User: The target is a DUF2513 domain-containing protein from Pseudomonadota.

Target sequence: MKRNFDLIRKLLFLFEERDRSEVLELPEVDGYLPEIIGYHLRLLYDAGFLRCESVKSSTSDRVIRVLPFELTWEGHEFLDKVRSEGTWNKIKSYSKDKGLSLSFSIVSELAKRLALSALEGV

Starting minibinder sequence: GGVDPENMNRAEIAAELDILENILLILGDMFAPEDREEATRLYRRMKRAYRKGGPGNKRKFVRYHYQLRDAFRRAVRRAEAREAAEAQQNQ

The predicted pose of the binder on its target:
């Protein structure tokens, strides 16, 4: 499965907006299949952006699934980099124009470059 | 060139405040704590002056706008110097 940063951004907003830190095992996001959403929840967990409880096998240390419930500090910081629609649209346009595959670090770097450019005035 | 807060209409002012807030959100984690605090304070003063309105507050808005952009530039310069020094120590 390919990383979809539009979905990543939507999931980060979804967990930010929750009033409770109760588990939301599989949120619904219009236009995305449950297995795609689950893959991206795991990506966010592995990146340290989602705080999760783990479900382990009763006979081993194997993690069967993760149960996300809130953003980490790092998750909030990443979301802030792509919060603005203007910033996010410029990042996607640059990626498309350059044929650049996005990653968390590339998105963060592009956001910083755009903020620095806005500081210089154009 | 550049941003001219003295001649902005209301929509341009709202957009400028959004840009400045976004700069703080994106770059703030690289600032030294005191630099982030100063930038945050200046941004809040700028918003307050805009909300209050009138000629005196327009003058404050313009002053805080330039002070905030200068504060951002200083904070970025110091953060970049810190990163360069750290990179040299790791060589």
């Amino acid at each position: 499965m390919k990383r979809n940063f539009d979905l990543i951004r939507k999931l980060l907003f979804l967990f930010e907006e929750r009033d409770r830190s109760e588990v939301l095992e599989l949120p619904e996001v219009d236009g995305y299949l449950p297995e795609i959403i689950g893959y991206h929840l795991r990506l966010l967990y592995d990146a340290g952006f989602l705080r999760c409880e783990s479900v382990k096998s009763s006979t081993s240390d194997r993690v069967i699934r993760v149960l996300p419930f809130e953003l980490t500090w790092e998750g909030h910081e990443f979301l802030d980099k792509v919060r603005s629609e203007g910033t996010w649209n410029k990042i996607k346009s640059y990626s498309k124009d350059k044929g650049l595959s996005l990653s968390f670090s590339i998105v963060s770097e592009l956001a910083k470059r755009l903020a620095l450019s806005a500081l210089e005035g154009v | 060139g550049g941003v001219d807060p003295e001649n902005m209409n209301r929509a341009e002012i709202a957009a400028e405040l959004d840009i400045l807030e976004n700069i703080l959100l994106i770059l703030g984690d690289m600032f030294a704590p005191e630099d982030r605090e100063e930038a945050t304070r200046l941004y809040r003063r700028m918003k307050r002056a805009y909300r209050k309105g009138g000629p005196g507050n327009k003058r404050k808005f313009v002053r805080y706008h330039y002070q905030l952009r200068d504060a951002f530039r200083r904070a970025v310069r110091r953060a970049e110097a810190r990163e360069a020094a750290e990179a040299q120590q790791n060589q």

Model: All structures and binding changes here are computed predictions, not measurements.

User: What does the binder substitution Ile23Trp do in the first round?

Model: Ile23, in the binder's first helix, rests against target Ala118 and Leu119. Tryptophan is strongly disfavored by the calculation. No reliable bound arrangement emerges, probably because the double ring is too large for this spot.

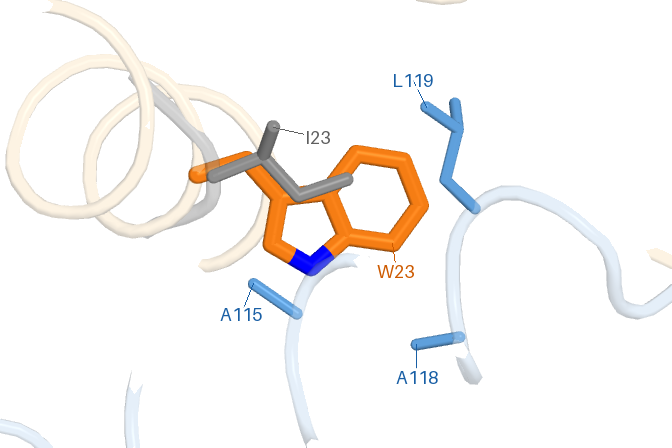
Ile23Trp is shown with the old side chain gray, the new one orange, and target Ala115, Ala118 and Leu119 blue. Here and below, any dashes link polar atoms that lie close in one sampled model; the text follows the consensus of the predictions, so the two can differ.

User: What about Arg69Met?

Model: Arg69, in the binder's third helix, hydrogen-bonds to the backbone of target Ala118 and Leu119 and lies against Leu119. Computed binding goes down sharply. The binder has no dependable placement, perhaps because methionine cannot donate those bonds.

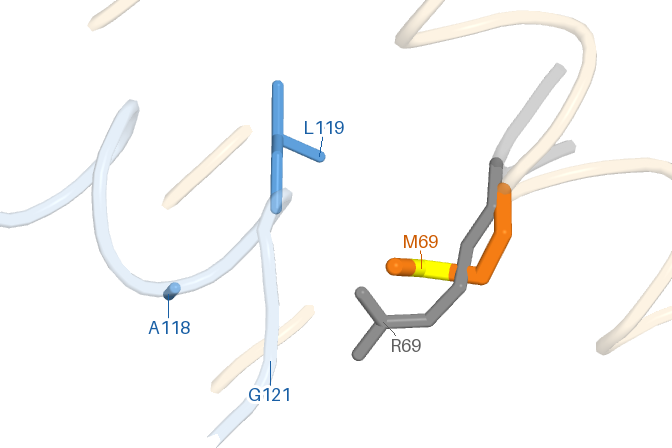
Arg69Met is shown beside target Ala118, Leu119 and Gly121.

User: And Ile26Tyr?

Model: Ile26, in the first helix, nestles among target Lys81, Ala111 and Ala115. Tyrosine comes out far behind in the prediction. The complex is uncertain, and a long aromatic side chain may not fit against the two alanines.

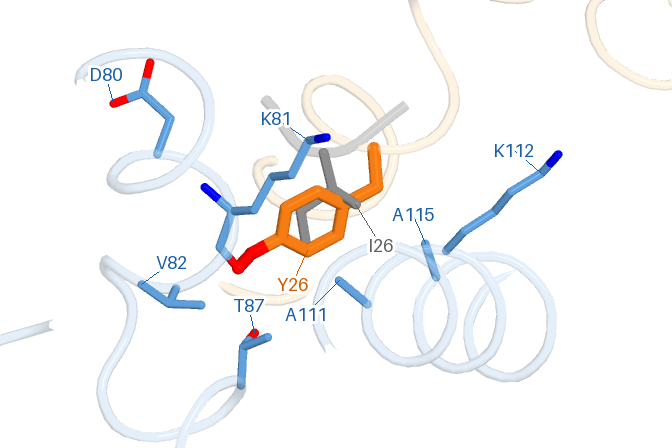
Ile26Tyr appears among target residues including Lys81, Ala111 and Ala115.

User: How do Leu27Asn and Arg69Phe fare together?

Model: Leu27, in the first helix, touches target Lys112, Ala115 and Leu116, while Arg69 bonds to the target backbone. The calculation heavily disfavors the pair, with no trustworthy docking. Losing either nonpolar contact or hydrogen bonds could be responsible.

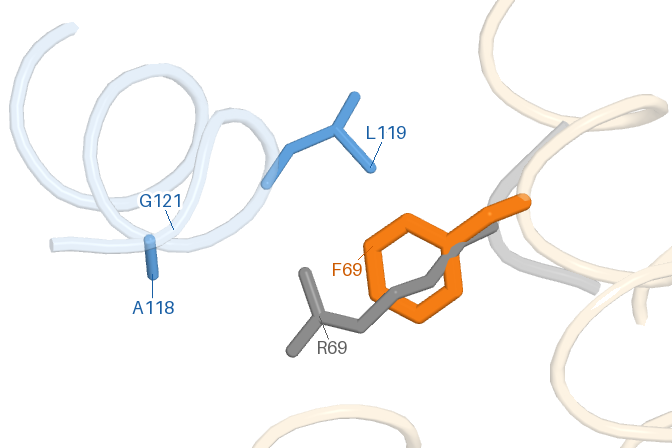
Arg69Phe is overlaid on the earlier design's pose, near target Ala118, Leu119 and Gly121.

User: What about Asp29Tyr with Arg69Tyr?

Model: Asp29, in the first helix, forms a salt bridge with target Lys81 near the like-charged Glu77, and Arg69 holds the backbone of target Ala118 and Leu119. Computed binding goes down. Tyr29 only grazes Glu77, Tyr69 lies against target Leu119 and Val122, and binder Arg73 trades packing against Leu119 for a bond to its backbone. The lost polar contacts may outweigh these gains, though neither substitution is isolated.

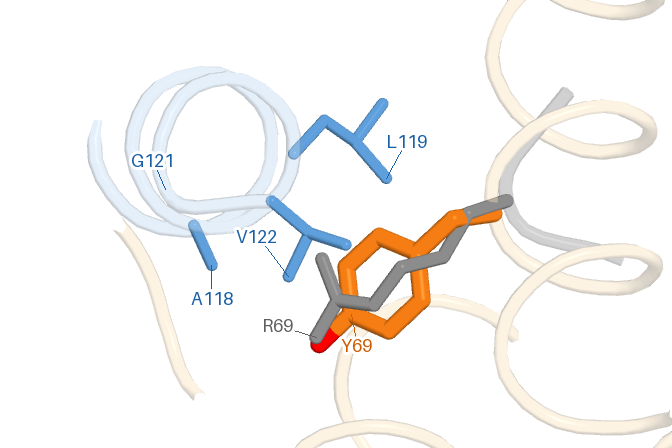
Arg69Tyr is shown with target Ala118, Leu119, Gly121 and Val122.

User: And Leu27Trp with Phe72Ile?

Model: Leu27 meets target Lys112, Ala115 and Leu116, and Phe72, in the third helix, meets target Leu119. This pair comes out behind in the prediction. Trp27 touches Lys112 and Leu116 and bonds to the Lys112 backbone, while Ile72 only brushes Leu116 and Leu119. Binder Ile19 and Ile23 find new contacts, but Ile26 leaves Ala115 and Asp29 loses its salt bridge, suggesting a shifted, poorer fit.

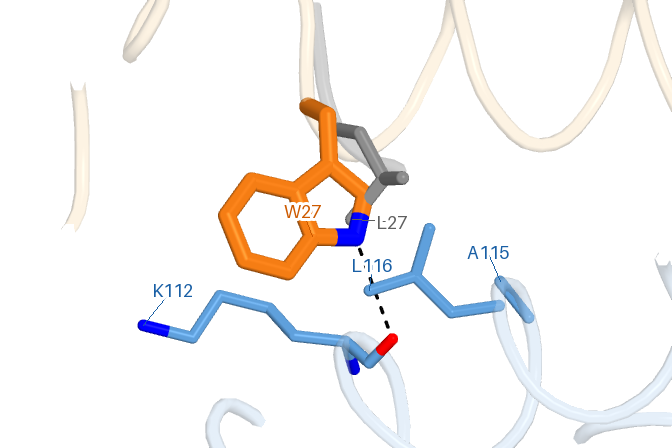
Leu27Trp appears beside target Lys112, Ala115 and Leu116.

User: What does Leu42Met do?

Model: Leu42, in the binder's second helix, has no consistent target contact. Computed binding is essentially unchanged, so leucine stays. Methionine makes no lasting contact either, which likely explains the tie.

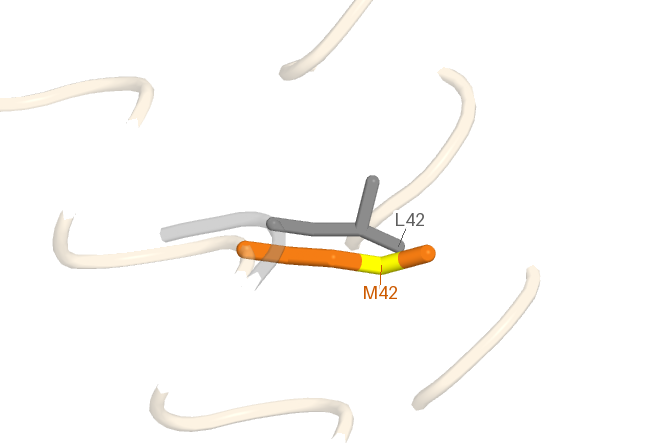
Leu42Met is shown with no target residue close enough to draw.

User: How about Arg69Leu?

Model: This replaces the arginine bonded to target Ala118 and Leu119. It is strongly disfavored by the calculation. No convincing complex forms, plausibly because a hydrocarbon side chain offers backbone carbonyls no hydrogen bonds.

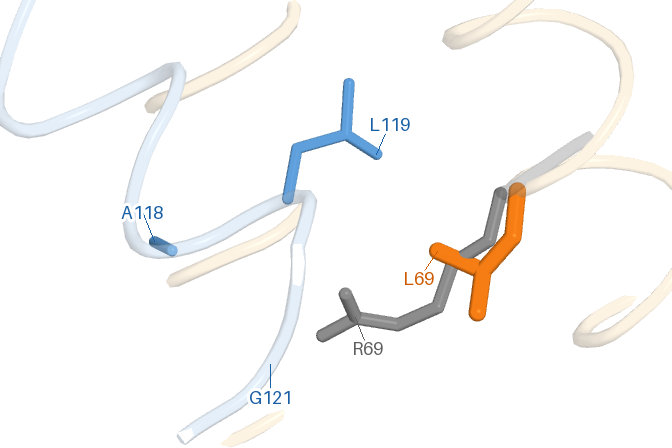
Arg69Leu is overlaid on the earlier design's pose, beside target Ala118, Leu119 and Gly121.

User: And Arg69Val?

Model: The same bonds to target Ala118 and Leu119 are at stake. Computed binding goes down steeply. The binder's position is unresolved, and valine presumably lacks both the reach and the polar tip.

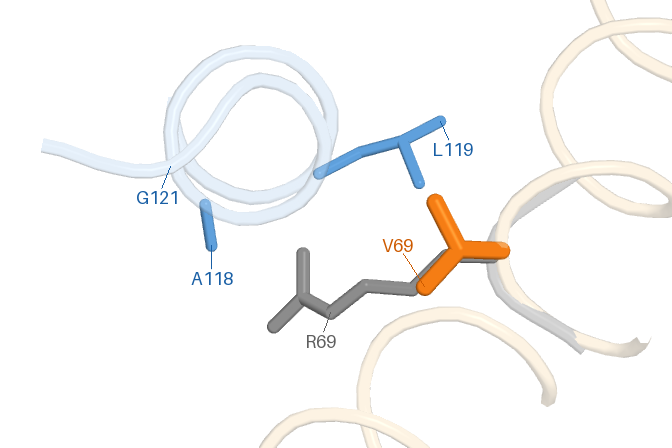
Arg69Val is placed on the earlier design's pose, with target Ala118, Leu119 and Gly121.

User: What happens with Ala14Leu?

Model: Ala14, in the first helix, does not steadily touch the target. The variant comes out about level in the prediction and is not kept. Binder Asn22 switches its hydrogen bond from target Thr87 to Ser84, but Leu14 gains no partner, so it probably adds little.

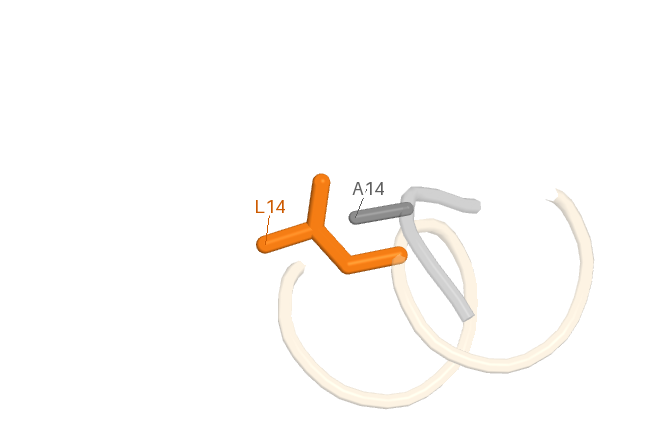
Ala14Leu is shown with no target residue in drawing range.

User: And Ile26Trp?

Model: Ile26 fits against target Lys81, Ala111 and Ala115. Tryptophan comes out far behind in the prediction. As with tyrosine, there is no credible bound structure, which suggests too little room for large rings.

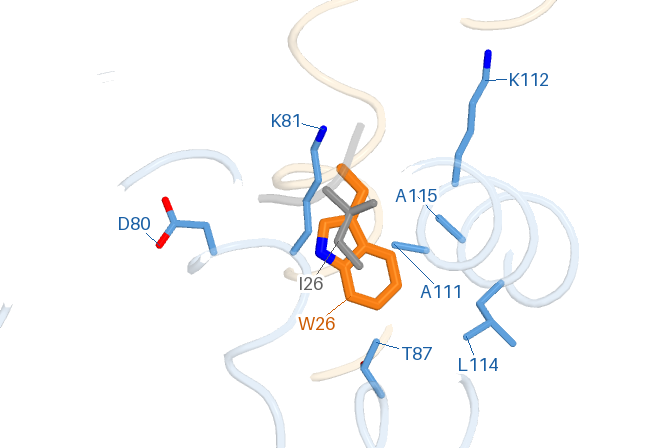
Ile26Trp appears among target residues including Lys81, Ala111, Lys112 and Ala115.

User: What does Arg69Phe do alone?

Model: It removes arginine's bonds to target Ala118 and Leu119 while leaving binder Leu27 intact. The calculation strongly disfavors it, and the starting design remains the current lead. Docking is again unreliable, so this substitution is damaging even without Leu27Asn, likely through those missing bonds.

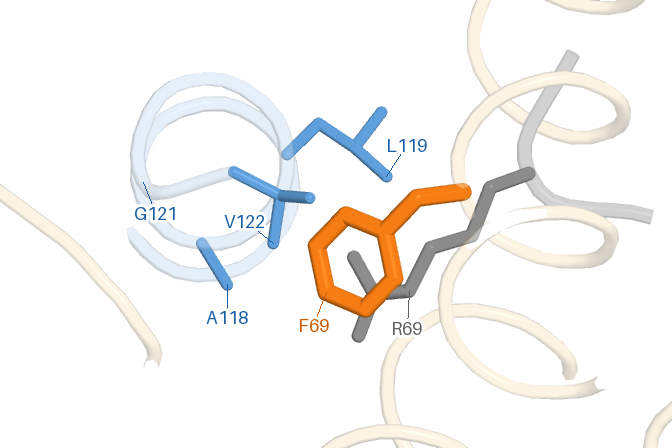
Arg69Phe is shown near target Ala118, Leu119, Gly121 and Val122.

User: How does a round with Gly1Ser and Phe72Met go?

Model: Gly1, in the binder's opening loop, has no steady partner, and Phe72 leans on target Leu119. Computed binding goes up, making this the current lead. Ser1 skims target Gly121, Met72 keeps the Leu119 contact, and binder Arg73 gains a bond to the Leu119 backbone. Flexible methionine may let the helix settle better, but the credit cannot be divided between the substitutions.

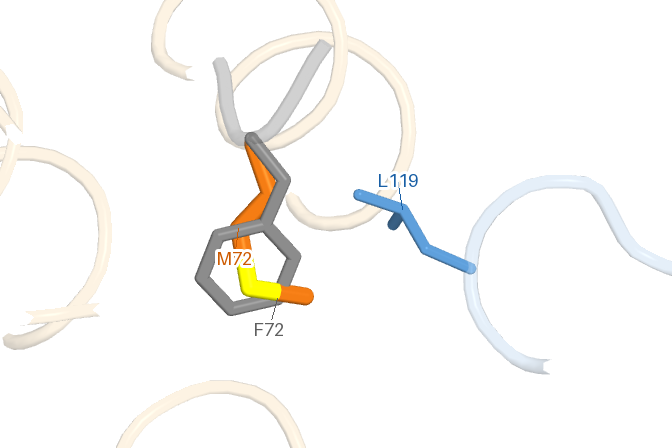
Phe72Met is shown beside target Leu119.

User: What about Asn22Leu?

Model: Asn22, in the first helix, hydrogen-bonds to target Thr87. Leucine comes out far behind the current lead in the prediction. It touches target Ser84 instead, while binder Leu25 leaves target Asp80 and binder Met30 meets target Lys112. A nonpolar group probably sits poorly among these hydroxyls.

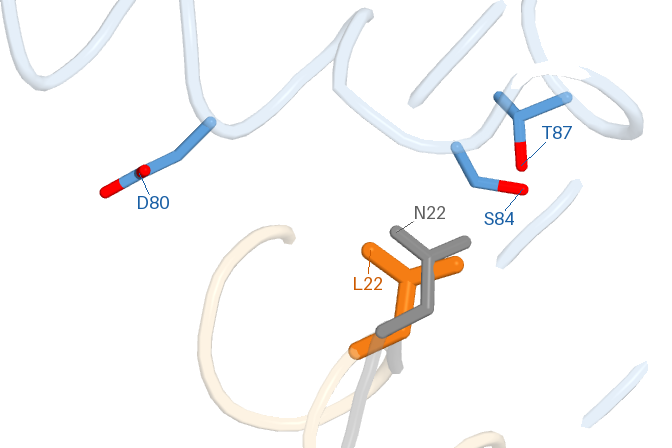
Asn22Leu appears with target Asp80, Ser84 and Thr87.

User: And Asn22Asp?

Model: This puts a charge on the residue bonded to target Thr87. Computed binding holds about steady, and asparagine stays. Asp22 bonds to both target Ser84 and Thr87, and its similar shape likely preserves the fit.

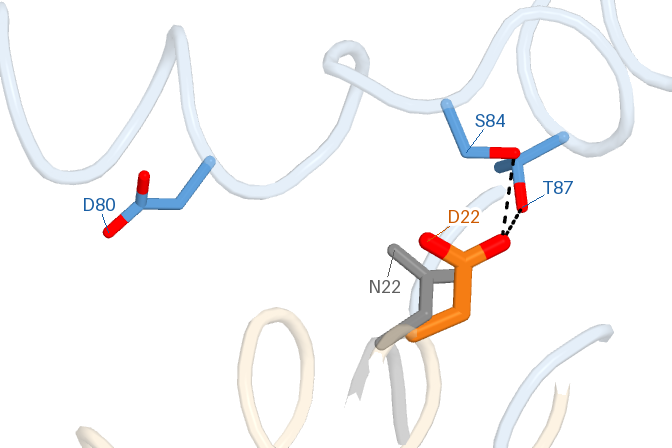
Asn22Asp is shown near target Asp80, Ser84 and Thr87.

User: What does Ile13Gln do?

Model: Ile13, in the first helix, makes no regular target contact. Glutamine is favored by the calculation and joins the current lead. It has no steady partner either, so the contacts do not explain the gain.

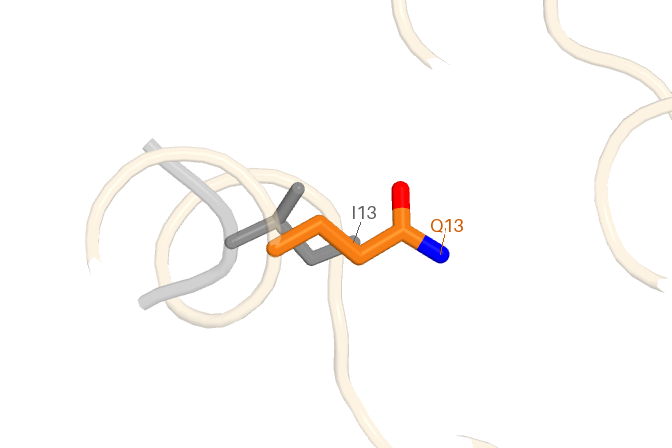
Ile13Gln is shown with no target residue near enough to include.

User: How about Asn22His?

Model: Asn22 still bonds to target Thr87. With histidine, computed binding goes down sharply. His22 keeps that bond and presses against target Ser84, while binder Met30 replaces Ile26 against target Lys112. A hydrogen bond alone seems insufficient, and the larger ring may displace the helix.

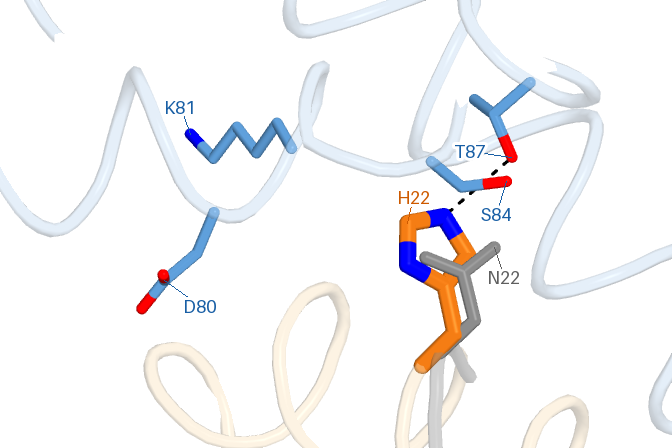
Asn22His appears beside target Asp80, Lys81, Ser84 and Thr87.

User: And Glu16Leu?

Model: Glu16, in the first helix, has no stable target contact. Leucine comes out ahead in the prediction and is kept. It only grazes target Val122, but binder Val3 and Leu20 now close around that residue, and binder His65 bonds to its backbone. Arg69 loses both its backbone bonds. Removing a negative charge may let the target's terminal valine settle into a nonpolar niche, offsetting that loss.

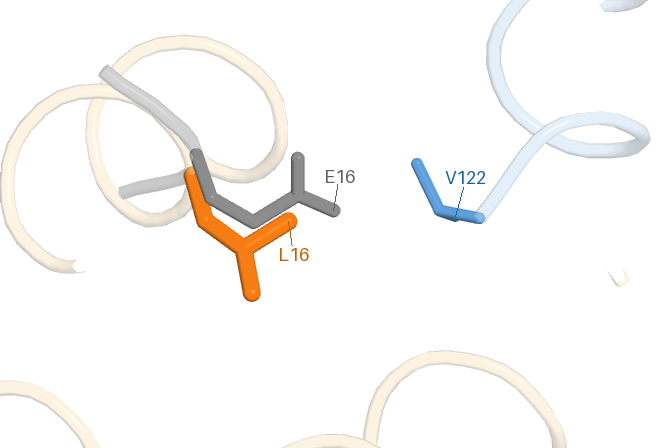
Glu16Leu is shown next to target Val122.

User: Which design is best overall?

Model: The one carrying Gly1Ser, Ile13Gln, Glu16Leu and Phe72Met comes out far ahead of the start in the prediction, with a confidently modelled interface.

Final sequence: SGVDPENMNRAEQAALLDILENILLILGDMFAPEDREEATRLYRRMKRAYRKGGPGNKRKFVRYHYQLRDAMRRAVRRAEAREAAEAQQNQ

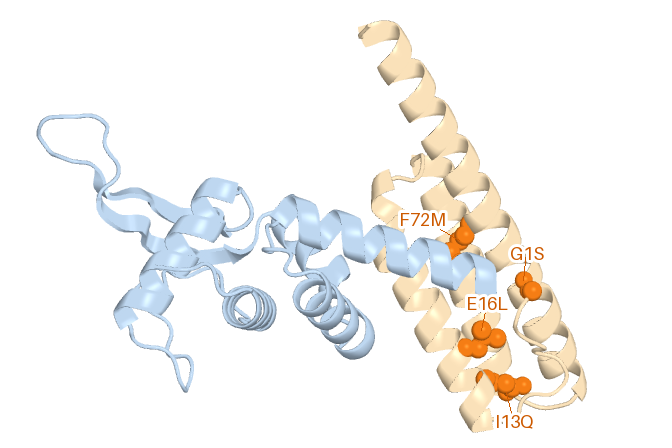
The whole final complex shows the target in pale blue, the binder in pale orange, and side chains that differ from the start as orange spheres.

User: What does this target want from a binder?

Model: The predictions favor medium-sized aliphatic side chains, binder Ile23, Ile26 and Leu27, along the target helix from Ala111 to Leu119, supported by binder Met72 and Val76. Around them, they favor a compact hydrogen-bonding residue, asparagine or aspartate, at binder position 22 and nonpolar surroundings for target Val122. The best design also pairs binder Asp29 with target Lys81 and Lys112, and binder Arg36 with target Glu77, while binder His65 and Arg73 bond to the target backbone.

Arginine is preferred at binder position 69, although every replacement precedes Glu16Leu, which changes its role. The predictions argue against large aromatics at binder positions 23 and 26, leucine or histidine at 22, and nonpolar replacements for Arg69 while it holds the target backbone.